# Substitutions in an antibody Fv against a Sutterella FeoA-like protein

The target is the ferrous iron transporter FeoA-like domain-containing protein from Sutterella.

Target sequence: MMNNTPAKTLRRLTDLETGSCASVARIKLDAAEEARLSELGLRPGAEIRRLHGEAGQSILIGVGDGRIGVNFDTAKRIYVF

Starting Fv, with heavy (HC) and light (LC) chains each numbered sequentially: VH: QVQLVQSGAEVKKPGSSVKVSCKASGGSVYNAEISWVRQAPGQGLEWMGWILPALGLKNYAQKFQGRVIITADESSNTAYMELNSLKSEDTAVYYCAKSSVTSSGGFIYLSSFIFDIWGQGTMVTVSS VL: DIVLTQTPLSLPVSLGDQASISCRSSQSVSGSNGVTLVHWYLQKPGQSPKLLIYKVSERASGVPDRFSGSGSGTDFTLKISRVEAEDLGVYFCSQSDGDTGQTFGAGTKLELK

All structures and changes in binding here are predictions, not measurements.

## 1. LC S32K + D99E

This variant is predicted to bind about as well as the starting design. LC S32 hydrogen-bonds to the backbone of target G64, whereas K32 lies against the like-charged target R49. LC E99 gives up the aspartate's hydrogen bonds to target H52 for a salt bridge with R49. Gains and losses may cancel, and the start remains the working design.

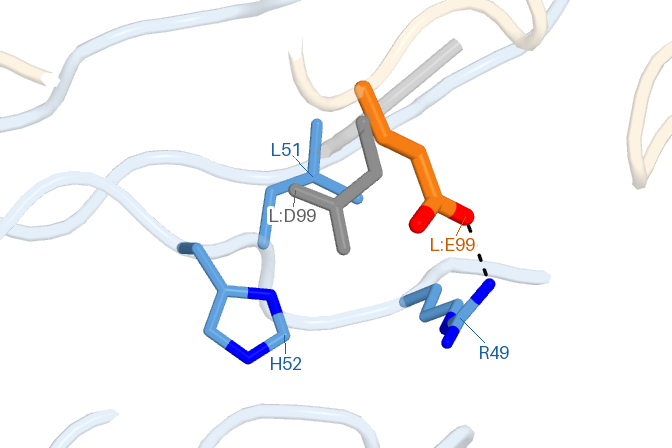
LC D99E, with the old side chain in gray, the new one in orange, and target R49, L51 and H52 in blue. Each close-up shows one of several predicted models, with close polar atoms joined by dashes; the text goes by what most predictions agree on, which may be fewer bonds.

## 2. HC L55Y + S111I

Should the binder carry HC L55Y + S111I, its predicted affinity falls sharply. HC L55 rests against target S58 and G69, and HC S111 makes a backbone hydrogen bond to target R67. Larger side chains may crowd these target strands, but the variant cannot be placed reliably, so the cause is uncertain.

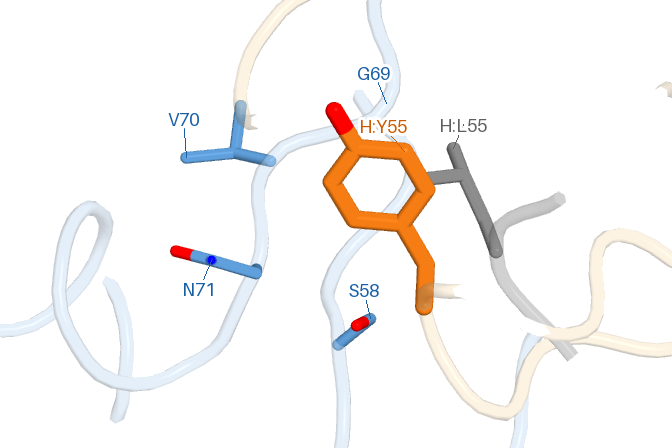
HC L55Y near target S58, G69, V70 and N71.

## 3. HC F107D + LC G98S

One would expect this variant to bind far more weakly than the working design. HC F107 nestles among target E33, R36, L37 and V70, while LC G98 only grazes target L51 and R67. No dependable structure emerges. Putting a charge on a partly hydrophobic patch is plausibly costly, though the serine may contribute.

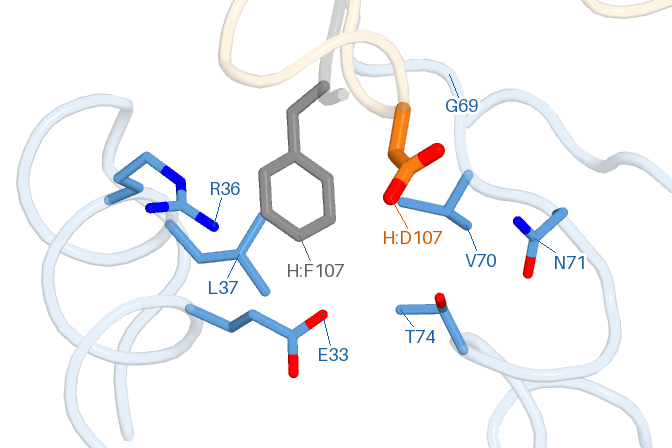
HC F107D laid onto the earlier design's pose, near target E33, R36, L37 and V70.

## 4. HC L110D + S112G

With these substitutions, the complex is predicted to form less readily. HC L110 lies against target R67 and pairs with its backbone, and HC S112 hydrogen-bonds to the backbone of target D65. The new contacts are uncertain, but removing a hydrophobic side chain and adding a flexible glycine could loosen CDR-H3.

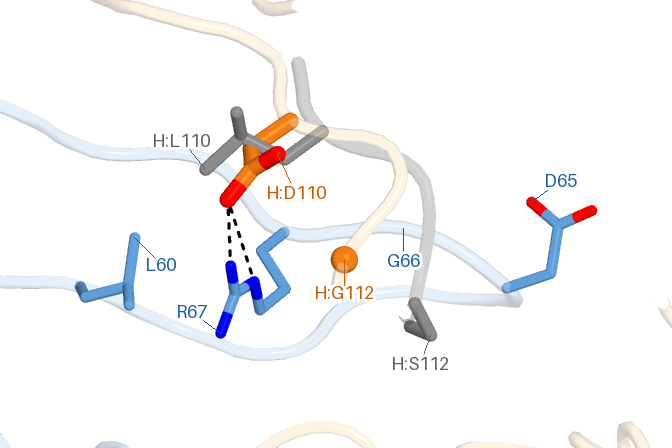
HC L110D + S112G near target L60, D65, G66 and R67.

## 5. HC K58T + F107I

Here, predicted binding stays about the same. HC K58 hardly reaches the target, whereas T58 pairs its backbone with that of target E54. HC I107 keeps only target L37 from the phenylalanine's broad patch. A smaller hydrophobic residue may suffice, or the new hydrogen bond may offset the lost packing.

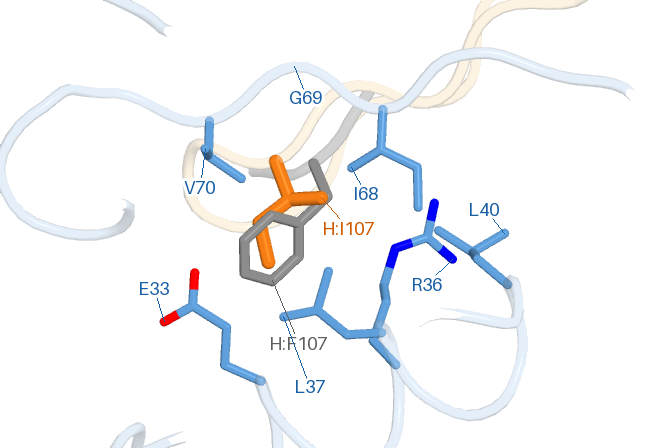
HC F107I near target E33, R36, L37 and V70.

## 6. HC G105F + LC L37R

Should the binder carry this pair, its computed affinity holds steady. HC G105 skims target R36, while F105 packs against target E33. LC R37, like the leucine, only brushes target D65 and forms no salt bridge. Placing opposite charges near each other does not guarantee that they pair.

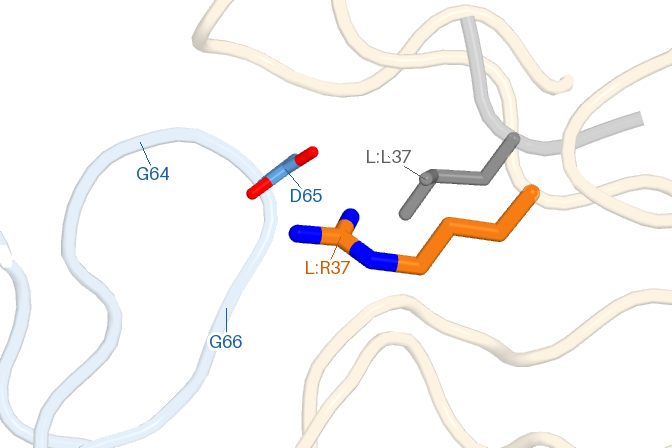
LC L37R near target G64, D65 and G66.

## 7. HC S111G + LC G98F

One would expect this variant to bind about as tightly as the working design. HC G111 retains a backbone hydrogen bond to target R67. Where glycine made little contact, LC F98 spreads over target L51, G62, D65, G66 and R67. That gain may be offset by a more flexible CDR-H3, or by HC L57 leaving target E54 and L60.

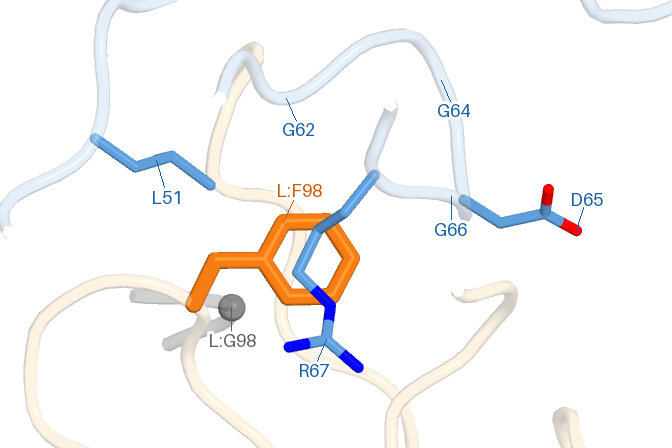
LC G98F near target L51, G62, D65, G66 and R67.

## 8. HC S111T + LC L37I

After these substitutions, the complex is predicted to form about as readily. HC T111 keeps a backbone link to target R67 and adds a side-chain hydrogen bond, while LC I37 sits more firmly on target D65. The backbone bond to target G69 passes from HC I108 to Y109, suggesting a loop that rearranges without net benefit.

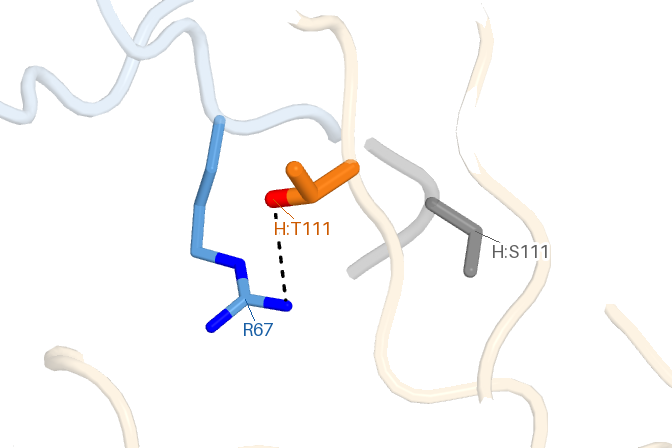
HC S111T near target R67, with the old binder laid onto the new pose.

## 9. HC L110I + LC L37Y

For this variant, modelled binding is essentially unchanged. HC I110 holds target R67 just as leucine does. LC Y37 turns a marginal contact with target D65 into packing and a hydrogen bond to its backbone. HC S112 loses its own bond to that backbone, so the exchange may be even.

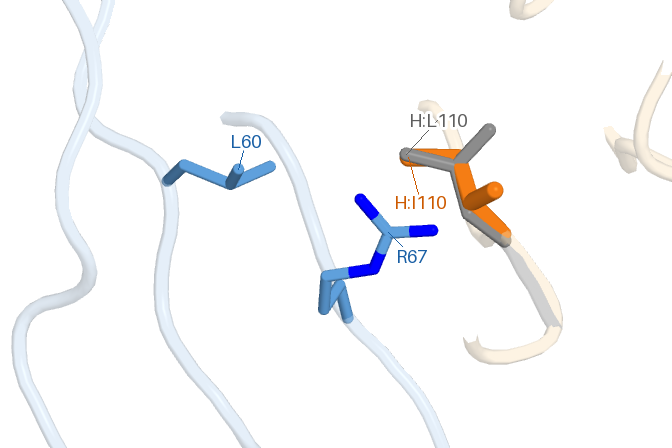
HC L110I near target L60 and R67.

## 10. HC L110F + LC D99N

Should the binder carry these substitutions, its predicted affinity stays level, although it shifts on the target. HC F110 leaves target R67 for L40 and G66. LC N99 stays against target L51 but loses the hydrogen bonds to H52. New contacts from HC L57 and K58 to that histidine may compensate.

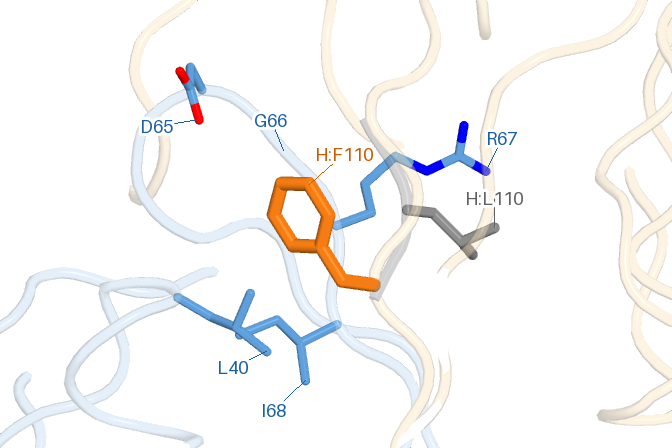
HC L110F near target L40, G66 and R67, with the old binder laid onto the new pose.

## 11. LC V35K + D99S

One would expect this variant to bind more tightly, and it becomes the working design. LC V35 packs against target D65, whereas K35 only skirts target R49, G64 and D65. LC S99 has a backbone hydrogen bond to target H52 but loses the packing on L51, and HC N59 now meets H52.

These contacts do not readily explain the gain. Both substitutions make the LC more positive, which might suit the region around target D65.

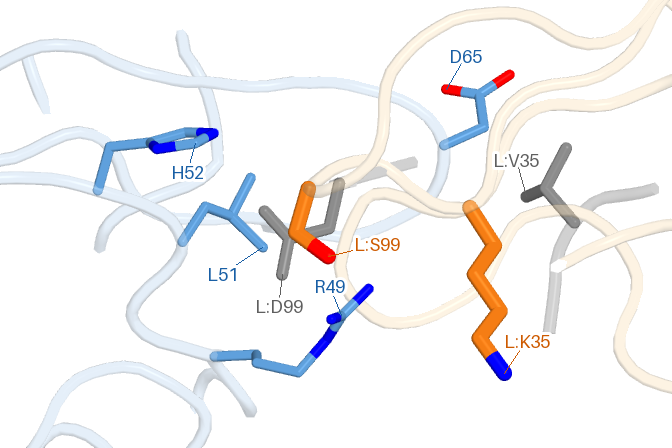
LC V35K + D99S near target R49, L51, H52 and D65.

## 12. HC L110I + S111Q

With this pair, the complex is predicted to form less readily. In the new working design, HC L110 packs against target R67 and HC S111 makes only glancing contact. Both replacements gain backbone hydrogen bonds to R67, so the contacts do not account for the loss. Isoleucine was tolerated in variant 9, which casts suspicion on glutamine without isolating it.

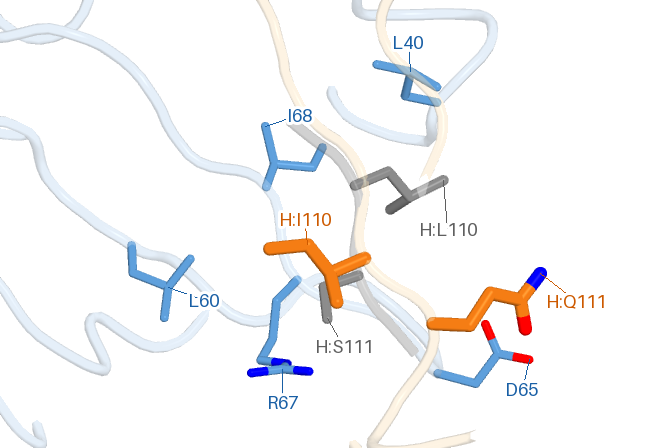
HC L110I + S111Q near target L40, L60, D65 and R67.

## 13. HC S111D + LC G31E

The prediction for this variant is weaker binding. HC D111 gains a backbone hydrogen bond to target R67, but no salt bridge. LC G31 pairs with the backbone of target D65, while E31 finds no lasting contact. Glycine may permit a backbone shape that glutamate resists, or D65 may repel the added acid.

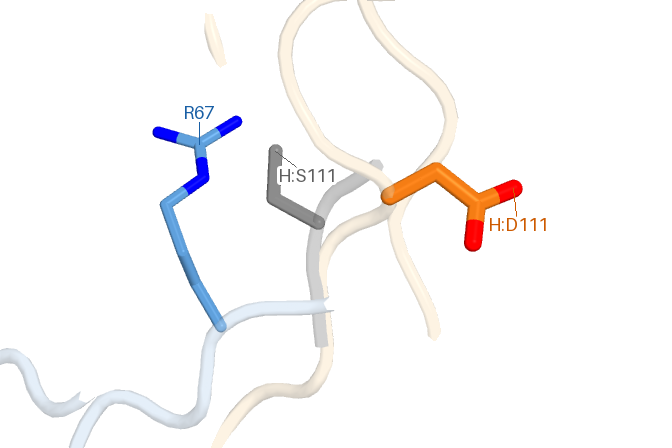
HC S111D near target R67.

## 14. HC G105W + LC S99Y

Should the binder carry both aromatics, its computed affinity drops steeply. HC W105 presses on target R36, which glycine scarcely reached. LC Y99 packs against target R49 and L51 but loses the backbone bond to H52. That loss, or the strain of fitting large rings, may outweigh the added packing.

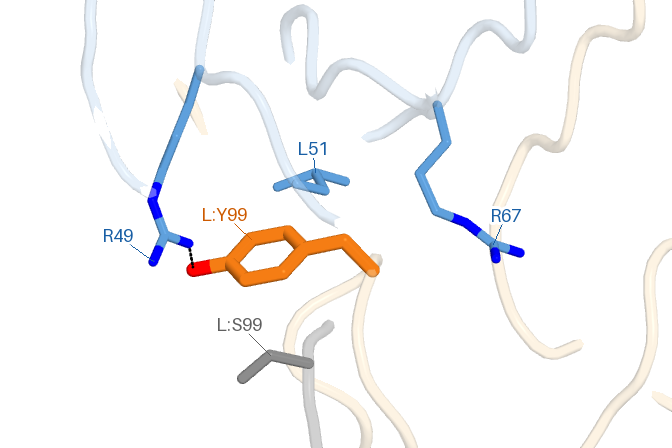
LC S99Y near target R49, L51 and R67, with the old binder laid onto the new pose.

## 15. LC G98F + S99L

One would expect tighter binding from this variant, and both substitutions join the working design. LC F98 replaces glycine's faint contacts with packing on target L51, D65, G66 and R67. LC L99 keeps the backbone bond to target H52 while packing against R49, L51 and H52.

The pair plausibly forms a hydrophobic cover over target L51. LC G98F brought no net gain in variant 7, so any benefit seems to depend on the accompanying residues.

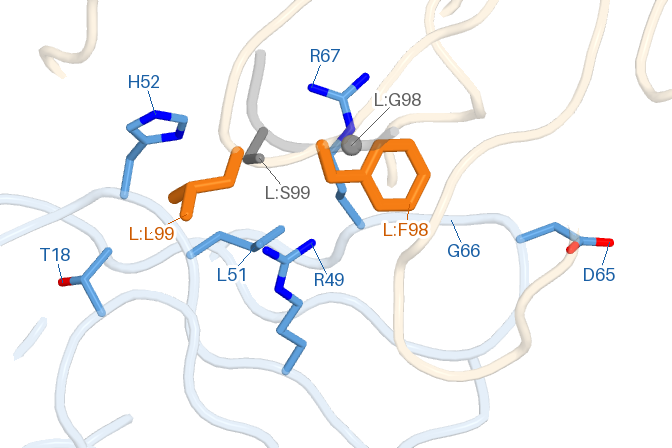
LC G98F + S99L near target R49, L51, H52, D65, G66 and R67.

## 16. LC L37N + F98H

After these substitutions, the complex is predicted to form far less readily. LC N37 hydrogen-bonds to the backbone of target D65, which leucine only brushed. LC H98 makes a backbone bond to target R49 but loses the phenylalanine's packing. The new polar contacts probably cannot repay the loss of buried nonpolar surface.

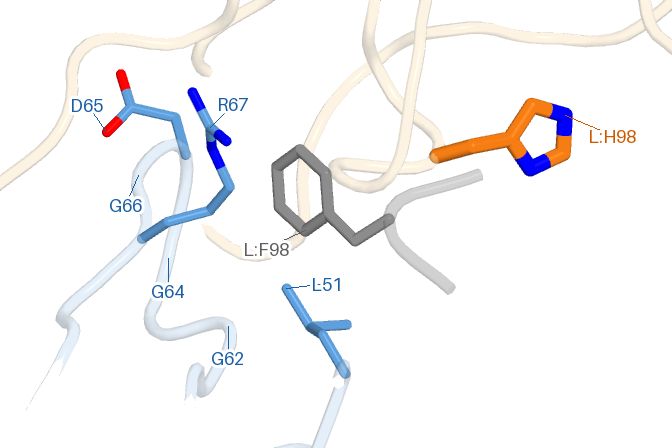
LC F98H near target L51, D65, G66 and R67.

## 17. HC G106N + L110I

This variant is predicted to bind better and becomes the working design. HC N106 lightly touches target E33 and G69, where glycine had no stable contact, and HC I110 preserves the packing and backbone bond with target R67. Nearby, HC S104 gains target L40 and HC F107 gains target T74. Replacing glycine and adding a β-branched residue may steady CDR-H3, but neither substitution is tested alone.

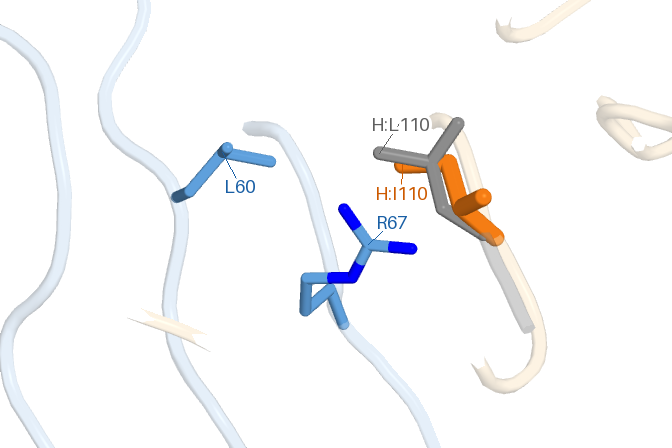
HC L110I near target L60 and R67.

## The resulting design and what the target wants

The best design overall is variant 17, carrying HC G106N + L110I and LC V35K + G98F + D99L relative to the start. It is predicted to bind far better than the starting Fv, with a confidently modelled interface.

Final sequence: VH: QVQLVQSGAEVKKPGSSVKVSCKASGGSVYNAEISWVRQAPGQGLEWMGWILPALGLKNYAQKFQGRVIITADESSNTAYMELNSLKSEDTAVYYCAKSSVTSSGNFIYISSFIFDIWGQGTMVTVSS VL: DIVLTQTPLSLPVSLGDQASISCRSSQSVSGSNGKTLVHWYLQKPGQSPKLLIYKVSERASGVPDRFSGSGSGTDFTLKISRVEAEDLGVYFCSQSDFLTGQTFGAGTKLELK

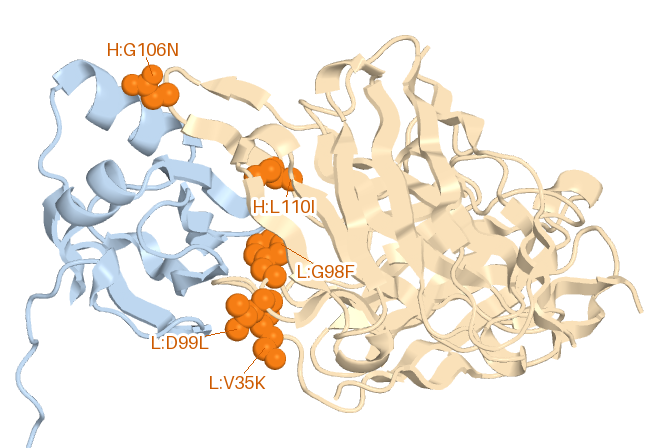
The final complex, with the target in pale blue, the binder in pale orange, and side chains that differ from the start as orange spheres.

The predictions favor a CDR-H3 whose backbone pairs with target D65, R67 and G69 through HC 112, 110 and 108. They favor a hydrophobic residue at HC 107 against the target helix around L37, and a nonpolar one at HC 110. HC W50, L52, L55 and L57 cover target L60. Salt bridges join HC E33 to target R67, LC K55 to target D65, and LC D97 to target R49.

In CDR-L3, the favored pairing is phenylalanine at LC 98 with leucine at LC 99, covering target L51 while keeping the backbone bond to H52.

The predictions disfavor variants with acids at HC 107, 110 or 111 or LC 31, isoleucine or glutamine at HC 111, tyrosine at HC 55, histidine at LC 98, or HC W105 together with LC Y99. Each was tried alongside another substitution, so these cautions apply most firmly to the pairs.